# Reading an antibody interface with PTS fructose transporter subunit IIA

A lysine on a loop is the most distinctive residue of this site, offering a binder both a hydrocarbon stem and a positively charged tip. It belongs to PTS fructose transporter subunit IIA from Rhodobacterales, and shares the site with the N-terminal methionine, a helical phenylalanine and a threonine-bearing loop.

Target sequence: MIGIVIVGHGRLAEEYLAAIEHVMGPQKGIRAVSIAAECDRSKKQSEICDVANFVDTGTGVIVVTDMFGGSPSNLSMKACDCDNRRILYGANLPMLLKLAKSRTMSVDQALNVSMEAGKKYINCCNGSAGI

The binder is an antibody Fv with two chains, VH and VL.

Starting design: VH: QVQLQQSGPRLVRPSQTLSLTCAISGDSITNPIHFWSWIRQSPSRGLEWLGRTYASNPEGNKYAVSVESRITVNPDTSRNQFTLQLNSVTPEDTALYYCARASNSPDSFLLFDYWGQGTLVTVSS VL: QSALTQPASVSGSPGQSITISCTGTSSDFRSDDYLHWYQQHPDKAPKVLLYEVSKRASGVSSRFSGSKSGNTASLTISGLQAEDQADYHCQSFVGRARLVFGGGTKLTVL

This is the structural model for those sequences.
């Protein structure tokens, strides 16, 4: 199965993992890494690489980050400098749930369906739309 | 009723290529939750994982560092079998060779749940 | 890559309990998900005994139990029987899709 590493500011990654497990039950091969504002960047980059290697069973790794261009994404680049690894940024819970359900697909297929799910459930309403 | 049936020569000369075949029944080599693996056993080294093929995606193929320069594991999807090729063998490659299925699903990770019968390969001049 | 360390041999009398250890590094033992035990009788292929530290394979007696503490996994066989005489192998994951076995432990029932 595809390994998943969630990397985010503060406790965001840990809370995303907790939310996934609340909906789906305990998850194997999904890990969370927190980026504090005052972390040792070199040690954190090595931690992300080590965790990515730990969840890598041979069918790929997806490192999921909260936003493009933030510290989570920048510190994750070396972890994905290997074959069959990708960064997926701009996470939301629908995207993460779809990814967790798509781990027997190829990495490229899992990315595509997860991005579609994340985008599909971004919308707005007026709070009184009782349809 | 998954079965792994091994075939291949029992005697190989030094510097030649060791070639073994594992035929699969009761499962498909393309099953996305299984890896198809070779493991060898000797008195001096015990069980040694050599490598595997993942027929659904070649990027899932992996080899042990100790043999990665000499080993190839290839699927044959039309015959539902896979092969071991180990080049430039020496007497240190004398071992009992097993093929095995590794399960990699939500229910188990990298678990060798089915094994072939074993083939004792002797590397000698 | 590091190999897992097992005692080469252990022995016990019928009815006793014995423990077989498997020691790795902290990176080898970060997760229970990859830590498995195999039983191998003479002239037979290995078969799954325990998976994920402590879960028994189908048909395995409750006399077989597993645990992990720190960098050491333990296989315990209670009420030792003659048919328990076999080789026992531990397995773990060393990252980057690579696996390692222990050196194996020969159990002799006296």
């Amino acid at each position: 199965m595809i390994g998943i590493v969630i990397v985010g500011h503060g406790r965001l990654a840990e809370e995303y993992l907790a939310a996934i497990e609340h909906v789906m039950g305990p998850q194997k091969g999904i890990r969370a890494v927190s980026i504090a504002a005052e972390c040792d960047r070199s040690k954190k980059q090595s931690e992300i690489c080590d965790v990515a290697n730990f969840v890598d069973t041979g069918t790929g790794v997806i490192v999921v980050t909260d936003m493009f261009g933030g510290s989570p994404s920048n510190l994750s680049m070396k972890a994905c400098d290997c074959d069959n690894r990708r960064i997926l940024y701009g996470a939301n819970l629908p995207m993460l749930l779809k990814l967790a359900k798509s781990r027997t697909m190829s990495v490229d297929q899992a990315l595509n369906v997860s991005m579609e799910a994340g985008k599909k459930y971004i919308n707005c309403c007026n709070g009184s739309a009782g349809i | 009723q998954v079965q792994l049936q091994q075939s291949g020569p029992r005697l190989v000369r030094p510097s030649q290529t060791l070639s073994l075949t594992c035929a699969i029944s009761g499962d498909s080599i393309t099953n996305p939750i299984h890896f198809w693996s070779w493991i060898r056993q000797s008195p001096s080294r015990g069980l040694e994982w050599l490598g595997r093929t993942y027929a659904s995606n070649p990027e899932g193929n992996k080899y042990a560092v100790s043999v990665e320069s000499r080993i190839t594991v290839n699927p044959d999807t039309s015959r539902n079998q896979f092969t071991l090729q180990l080049n430039s063998v020496t007497p240190e490659d004398t071992a009992l060779y097993y093929c095995a299925r590794a399960s990699n699903s939500p229910d188990s990770f990298l678990l060798f749940d089915y094994w072939g019968q074993g083939t004792l390969v002797t590397v000698s001049s | 890559q590091s190999a897992l360390t097992q005692p080469a041999s252990v022995s016990g009398s019928p009815g006793q309990s014995i423990t077989i250890s498997c020691t790795g590094t902290s990176s080898d033992f970060r997760s229970d998900d990859y830590l498995h035990w195999y039983q191998q009788h003479p002239d037979k292929a290995p078969k799954v005994l325990l998976y994920e530290v402590s879960k028994r394979a189908s048909g395995v007696s409750s006399r077989f139990s597993g645990s992990k503490s720190g960098n050491t996994a333990s296989l315990t066989i209670s009420g030792l029987q003659a048919e328990d005489q076999a080789d026992y192998h531990c397995q773990s994951f060393v990252g980057r899709a690579r696996l390692v076995f222990g050196g194996g432990t020969k159990l002799t029932v006296l």

Every structure and binding outcome here is a prediction drawn from a computed interface, with nothing measured. Numbering runs sequentially along each chain and follows no antibody scheme. Each trial makes a substitution in the baseline, the best design so far, and is judged against it.

## Trial 1: VL D33E

Does VL D33E improve complementarity with the target?

Prediction: No, binding worsens.

In CDR-L1, VL D33 rests against target K28. Glutamate keeps the charge and adds a methylene, yet the variant cannot be placed on the target with confidence. The extra reach may fit poorly in this particular design. The starting design remains the baseline.

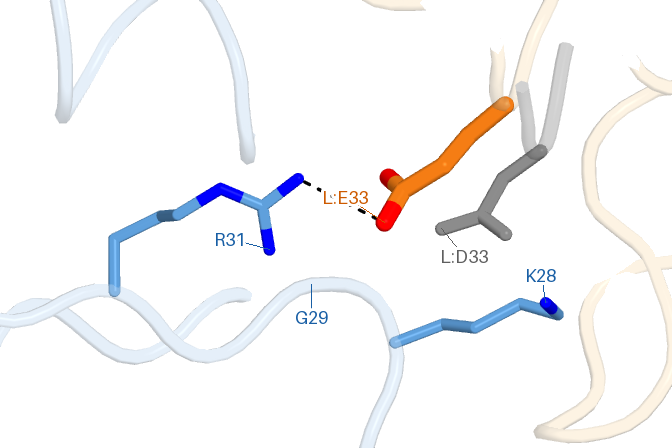
VL D33E, with the old side chain in gray, the new one in orange and target K28, G29 and R31 in blue. Only one of the repeated predictions is pictured each time, with dashes for its possible hydrogen bonds; some don't hold up in repeat predictions, and the text doesn't count them.

## Trial 2: VL G95H

What would you expect VL G95H to do to the strength of binding?

Prediction: Probably weaken it greatly.

VL G95 in CDR-L3 only grazes target N53, and with histidine no reliable binding arrangement emerges. Glycine may supply a backbone shape or a clearance that a ring-bearing residue cannot. It stays in the baseline.

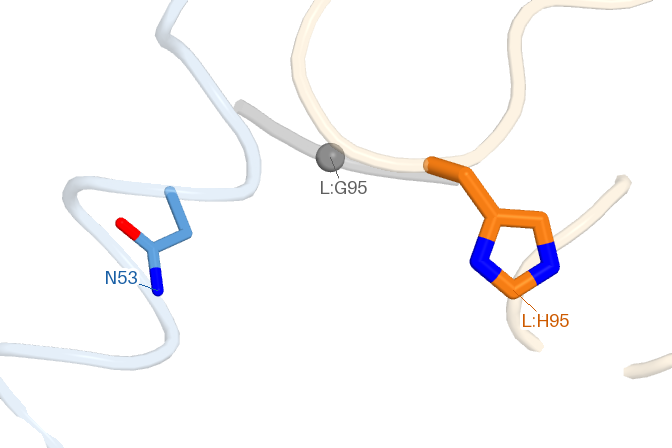
VL G95H beside target N53.

## Trial 3: VL A97V

What does VL A97V do to the strength of the complex?

Prediction: Weakens it sharply.

VL A97 in CDR-L3 makes a backbone-to-backbone hydrogen bond with target D56 and lies against target T57. Valine leaves the docking uncertain. Where two backbones approach so closely, there may be room for a methyl group but not a branched side chain. Alanine is kept.

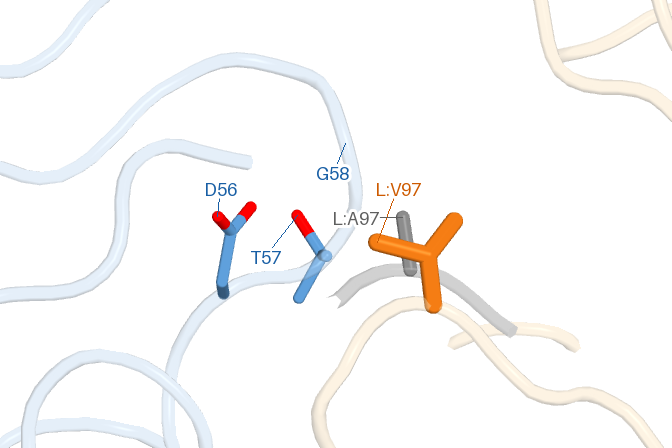
VL A97V with target D56, T57 and G58.

## Trial 4: VH N104D

Could you say whether VH N104D is a favourable change for binding?

Prediction: No, it is unfavourable.

VH N104 in CDR-H3 hydrogen-bonds to target T57, while the aspartate variant has no dependable placement. Aspartate has nearly the same shape but trades a hydrogen-bond donor for a negative charge, so the neutral amide may be what suits this spot. The baseline is unchanged.

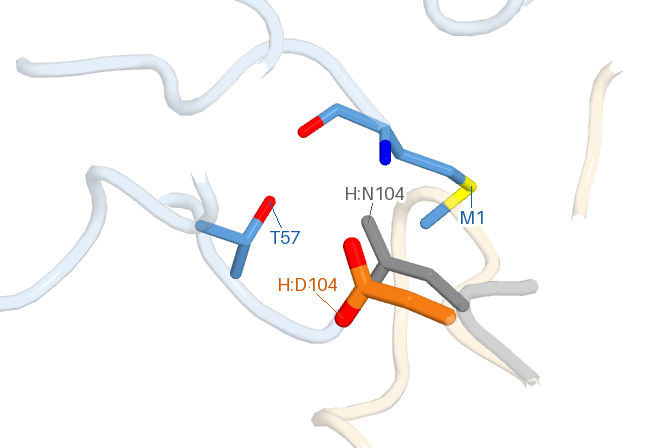
VH N104D laid onto the earlier design's pose, with target M1 and T57.

## Trial 5: VH F109M

If VH F109M were adopted, would it be worth keeping?

Prediction: Yes, binding improves with it.

VH F109 in CDR-H3 sits against target M1 and K28. Methionine keeps the contact with target M1 and meets target T57 in place of K28. A flexible nonpolar chain may follow this uneven surface better than a rigid ring does. VH F109M enters the baseline.

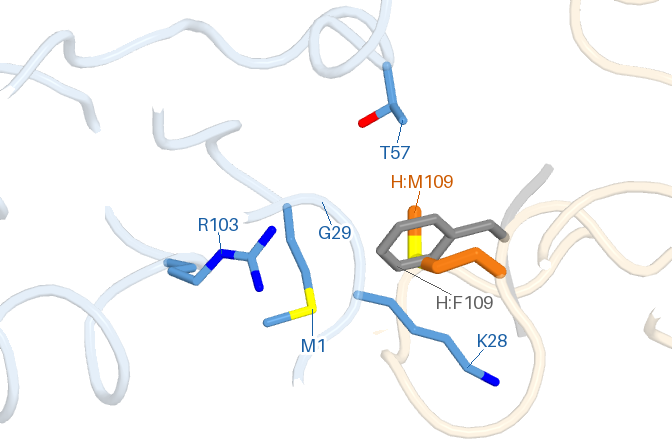
VH F109M among target M1, K28, G29, T57 and R103.

## Trial 6: VH S105V

Does VH S105V improve the fit at the interface?

Prediction: No, binding becomes much worse.

VH S105 in CDR-H3 makes only glancing contact with target M1, which hardly explains why the valine variant fails to settle into a clear pose. Branching next to the backbone could disturb the shape of the loop. The substitution is dropped.

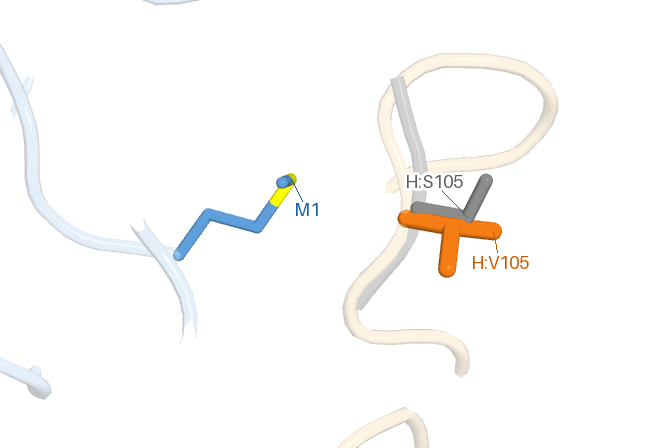
VH S105V beside target M1.

## Trial 7: VH N104M

How would you expect VH N104M to affect binding, if at all?

Prediction: Probably weaken it severely.

In the current baseline, VH N104 lies against target M1 and hydrogen-bonds to its backbone. Methionine lacks the amide, and the modelled complex becomes unreliable. Together with the aspartate result, this suggests that the position prefers a compact, neutral hydrogen-bonding group. Asparagine stays.

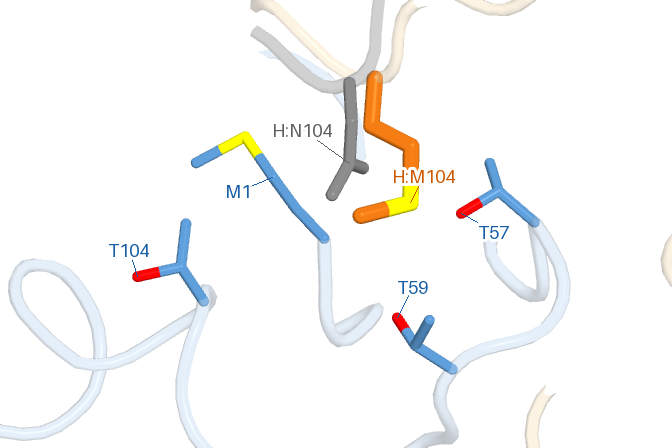
VH N104M with target M1, T57, T59 and T104.

## Trial 8: VH P32Y

What happens to the strength of the complex with VH P32Y?

Prediction: It falls steeply.

VH P32 in CDR-H1 nestles against target T104. With tyrosine, no trustworthy pose is found. The substitution both frees a constrained backbone and adds a large ring, and either could be responsible. The baseline keeps proline.

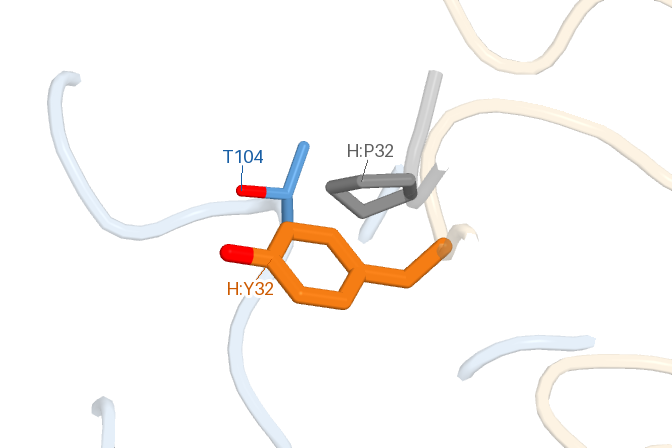
VH P32Y beside target T104.

## Trial 9: VL Y34N

Is VL Y34N a favourable change for binding the target?

Prediction: No, it is strongly unfavourable.

VL Y34 in CDR-L1 leans on target F54, the helical phenylalanine. The asparagine variant has no well-defined position on the target. A short polar amide probably cannot cover that hydrophobic side chain as an aromatic ring can. Tyrosine is retained.

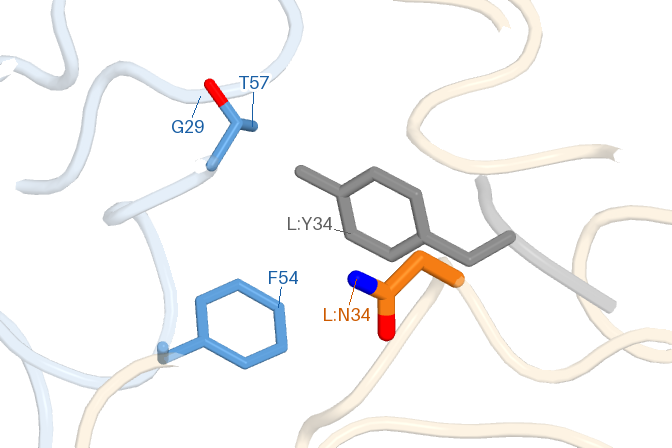
VL Y34N with target G29, F54 and T57.

## Trial 10: VH P32L

Would VH P32L be worth keeping for binding purposes?

Prediction: No, binding declines greatly with it.

Leucine is nonpolar and might seem able to take over proline's contact with target T104, but the docking is again unresolved. Since aromatic and aliphatic replacements both fare poorly, proline's compactness or backbone restraint probably matters more than hydrophobicity. The baseline stands.

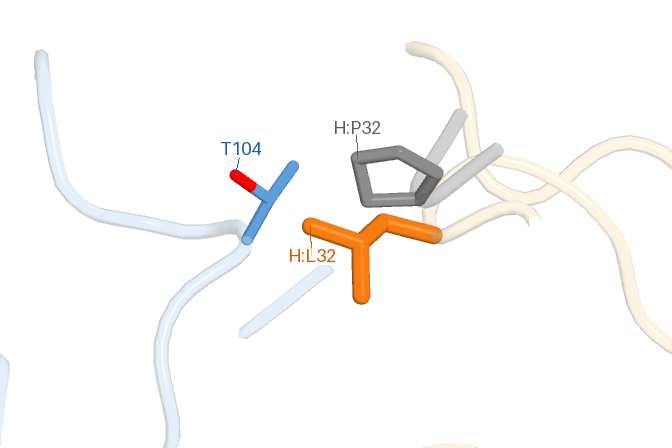
VH P32L beside target T104.

## Trial 11: VH S108V

Does VH S108V make the binder a better match for the target?

Prediction: Yes, binding improves.

Serine and valine alike only brush target K28 from this CDR-H3 position, but their neighbours adjust. The hydrogen bond from the VH P106 backbone to target K28 now involves the lysine's backbone, and VH M109 exchanges its contact with target T57 for one with K28. Valine may act indirectly by favouring a different loop shape. VH S108V joins the baseline.

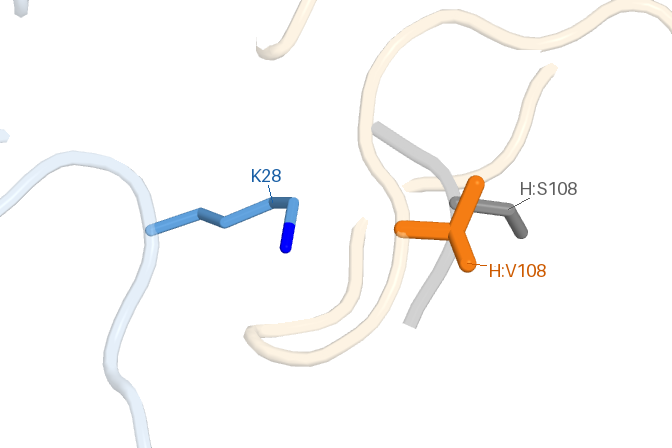
VH S108V beside target K28.

## Trial 12: VH R52S

What effect on binding would you expect from VH R52S?

Prediction: It probably weakens binding.

VH R52 reaches from CDR-H2 to hydrogen-bond with the backbone of target T57, whereas serine makes no lasting contact. CDR-H3 also shifts: VH N104 transfers its hydrogen bonding and packing from target M1 to T57, VH L110 meets target T57, and VH M109 loses target M1. The new contacts apparently do not make up for those lost, and arginine stays.

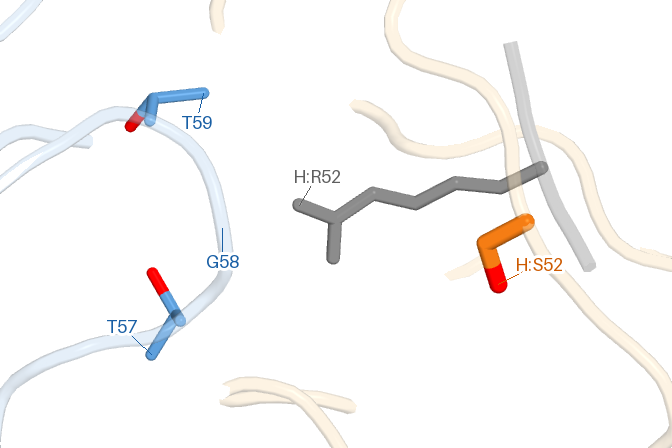
VH R52S with target T57, G58 and T59.

## Trial 13: VL D33E

What does VL D33E do to the strength of the complex on the present baseline?

Prediction: Nothing notable.

VL D33 now rests against target K28 and forms a salt bridge with target R31, and glutamate preserves both. The same substitution fared worse in trial 1, before VH F109M+S108V, so its effect appears to depend on the surrounding interface. The baseline keeps aspartate.

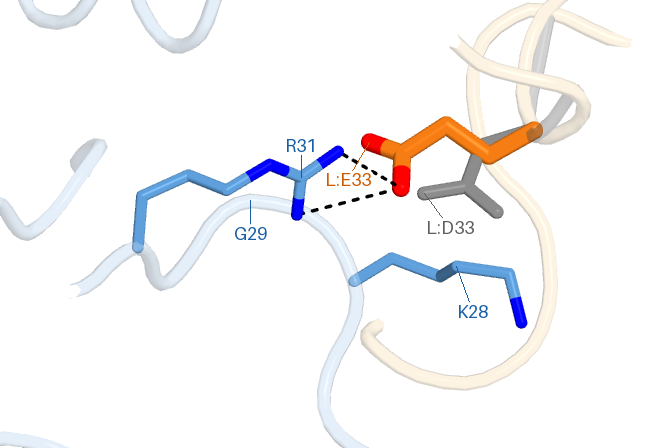
VL D33E with target K28, G29 and R31.

## Trial 14: VL R96S

Would you call VL R96S a favourable change for binding?

Prediction: It is neutral, neither favourable nor harmful.

VL R96 in CDR-L3 engages target N53 through a backbone-to-backbone hydrogen bond, further hydrogen bonding and packing. Serine retains only the backbone bond, which suggests that the arginine side chain adds little overall. With no predicted gain, the substitution is not carried forward.

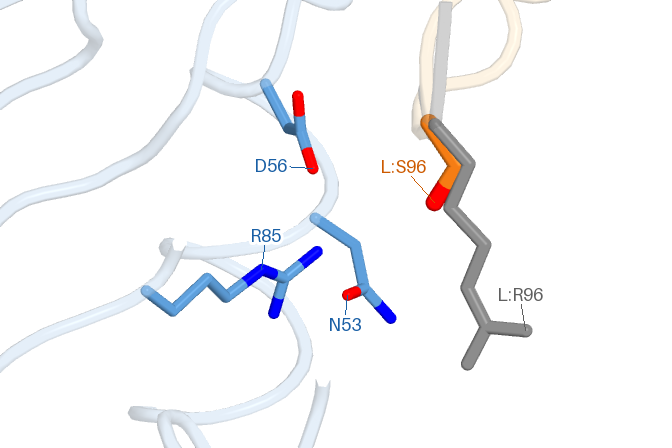
VL R96S with target N53, D56 and R85.

## Trial 15: VH S105R

If VH S105R were adopted, would it earn its place?

Prediction: Yes, binding improves with it.

Like serine, arginine scarcely meets target M1, so its own contacts do not explain the gain. Nearby, VH M109 regains contact with target T57. Valine fared badly here on an earlier baseline, and arginine, though larger, is unbranched near the backbone and polar at its tip, which may suit the loop better. VH S105R joins the baseline.

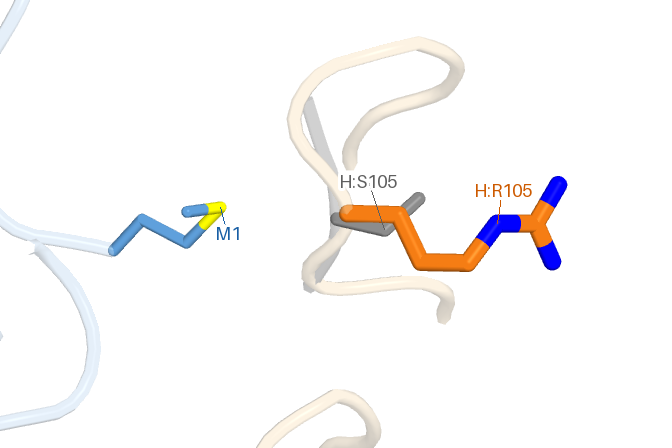
VH S105R beside target M1.

## Trial 16: VL E52W

Does VL E52W improve complementarity at the interface?

Prediction: No, binding worsens greatly.

VL E52 in CDR-L2 forms a salt bridge with target K28. Tryptophan replaces that negative charge with a bulky ring system, and no convincing complex results. Loss of the charge pair, crowding or both could be the cause. Glutamate stays.

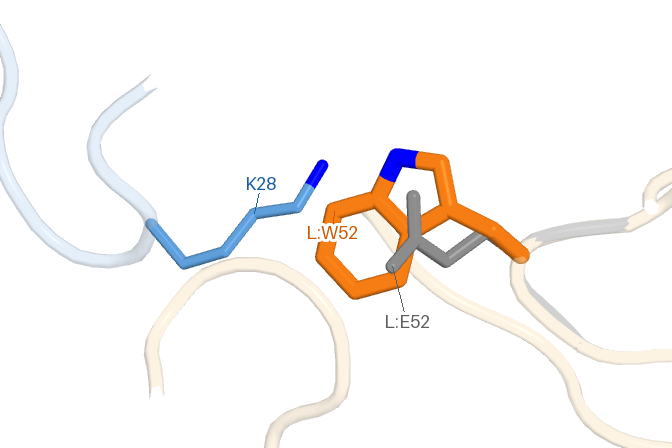
VL E52W laid onto the earlier design's pose, with target K28.

## The final design

The best design overall carries VH F109M+S108V+S105R, all in CDR-H3, with VL unchanged. It is predicted to bind far better than the starting design, although its modelled interface is only moderately confident.

Final design: VH: QVQLQQSGPRLVRPSQTLSLTCAISGDSITNPIHFWSWIRQSPSRGLEWLGRTYASNPEGNKYAVSVESRITVNPDTSRNQFTLQLNSVTPEDTALYYCARASNRPDVMLLFDYWGQGTLVTVSS VL: QSALTQPASVSGSPGQSITISCTGTSSDFRSDDYLHWYQQHPDKAPKVLLYEVSKRASGVSSRFSGSKSGNTASLTISGLQAEDQADYHCQSFVGRARLVFGGGTKLTVL

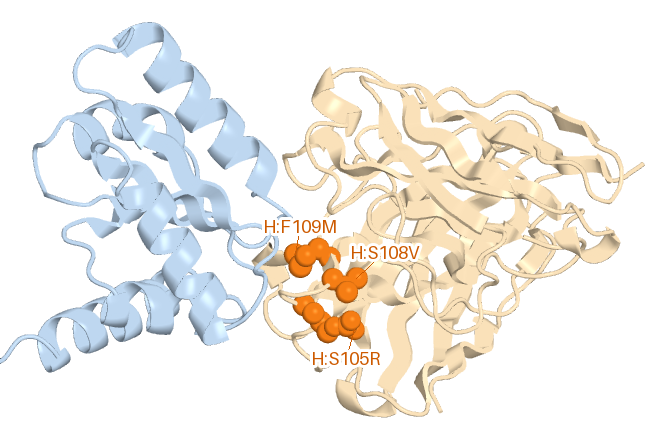
The whole final complex, with the target in pale blue, the binder in pale orange and the side chains of VH F109M+S108V+S105R as orange spheres.

## What this target wants from a binder

Around target M1 and K28, the predictions favour a neutral amide at VH 104 and a flexible nonpolar chain at VH 109, with VH P106 bonding to the target backbone. They also favour arginine at VH 105 and valine at VH 108, which seem to work through the loop more than through direct contact. The charge of target K28 is met by acidic residues at VL 33 and VL 52.

At target F54, the modelled preference is for an aromatic partner at VL 34. Along the target loop at D56 and T57, it is for a small side chain at VL 97 and a long hydrogen-bond donor at VH 52. VH F35 and VH Y54 cover target T59, though no trial tests them. VL 96 tolerates serine, which keeps its backbone bond to target N53.

The predictions argue against replacing VH P32 or VL G95 with larger residues, and against valine at VL 97 or VH 105. They also discourage giving up the amide of VH N104, the reach of VH R52, the ring of VL Y34 or the acid of VL E52.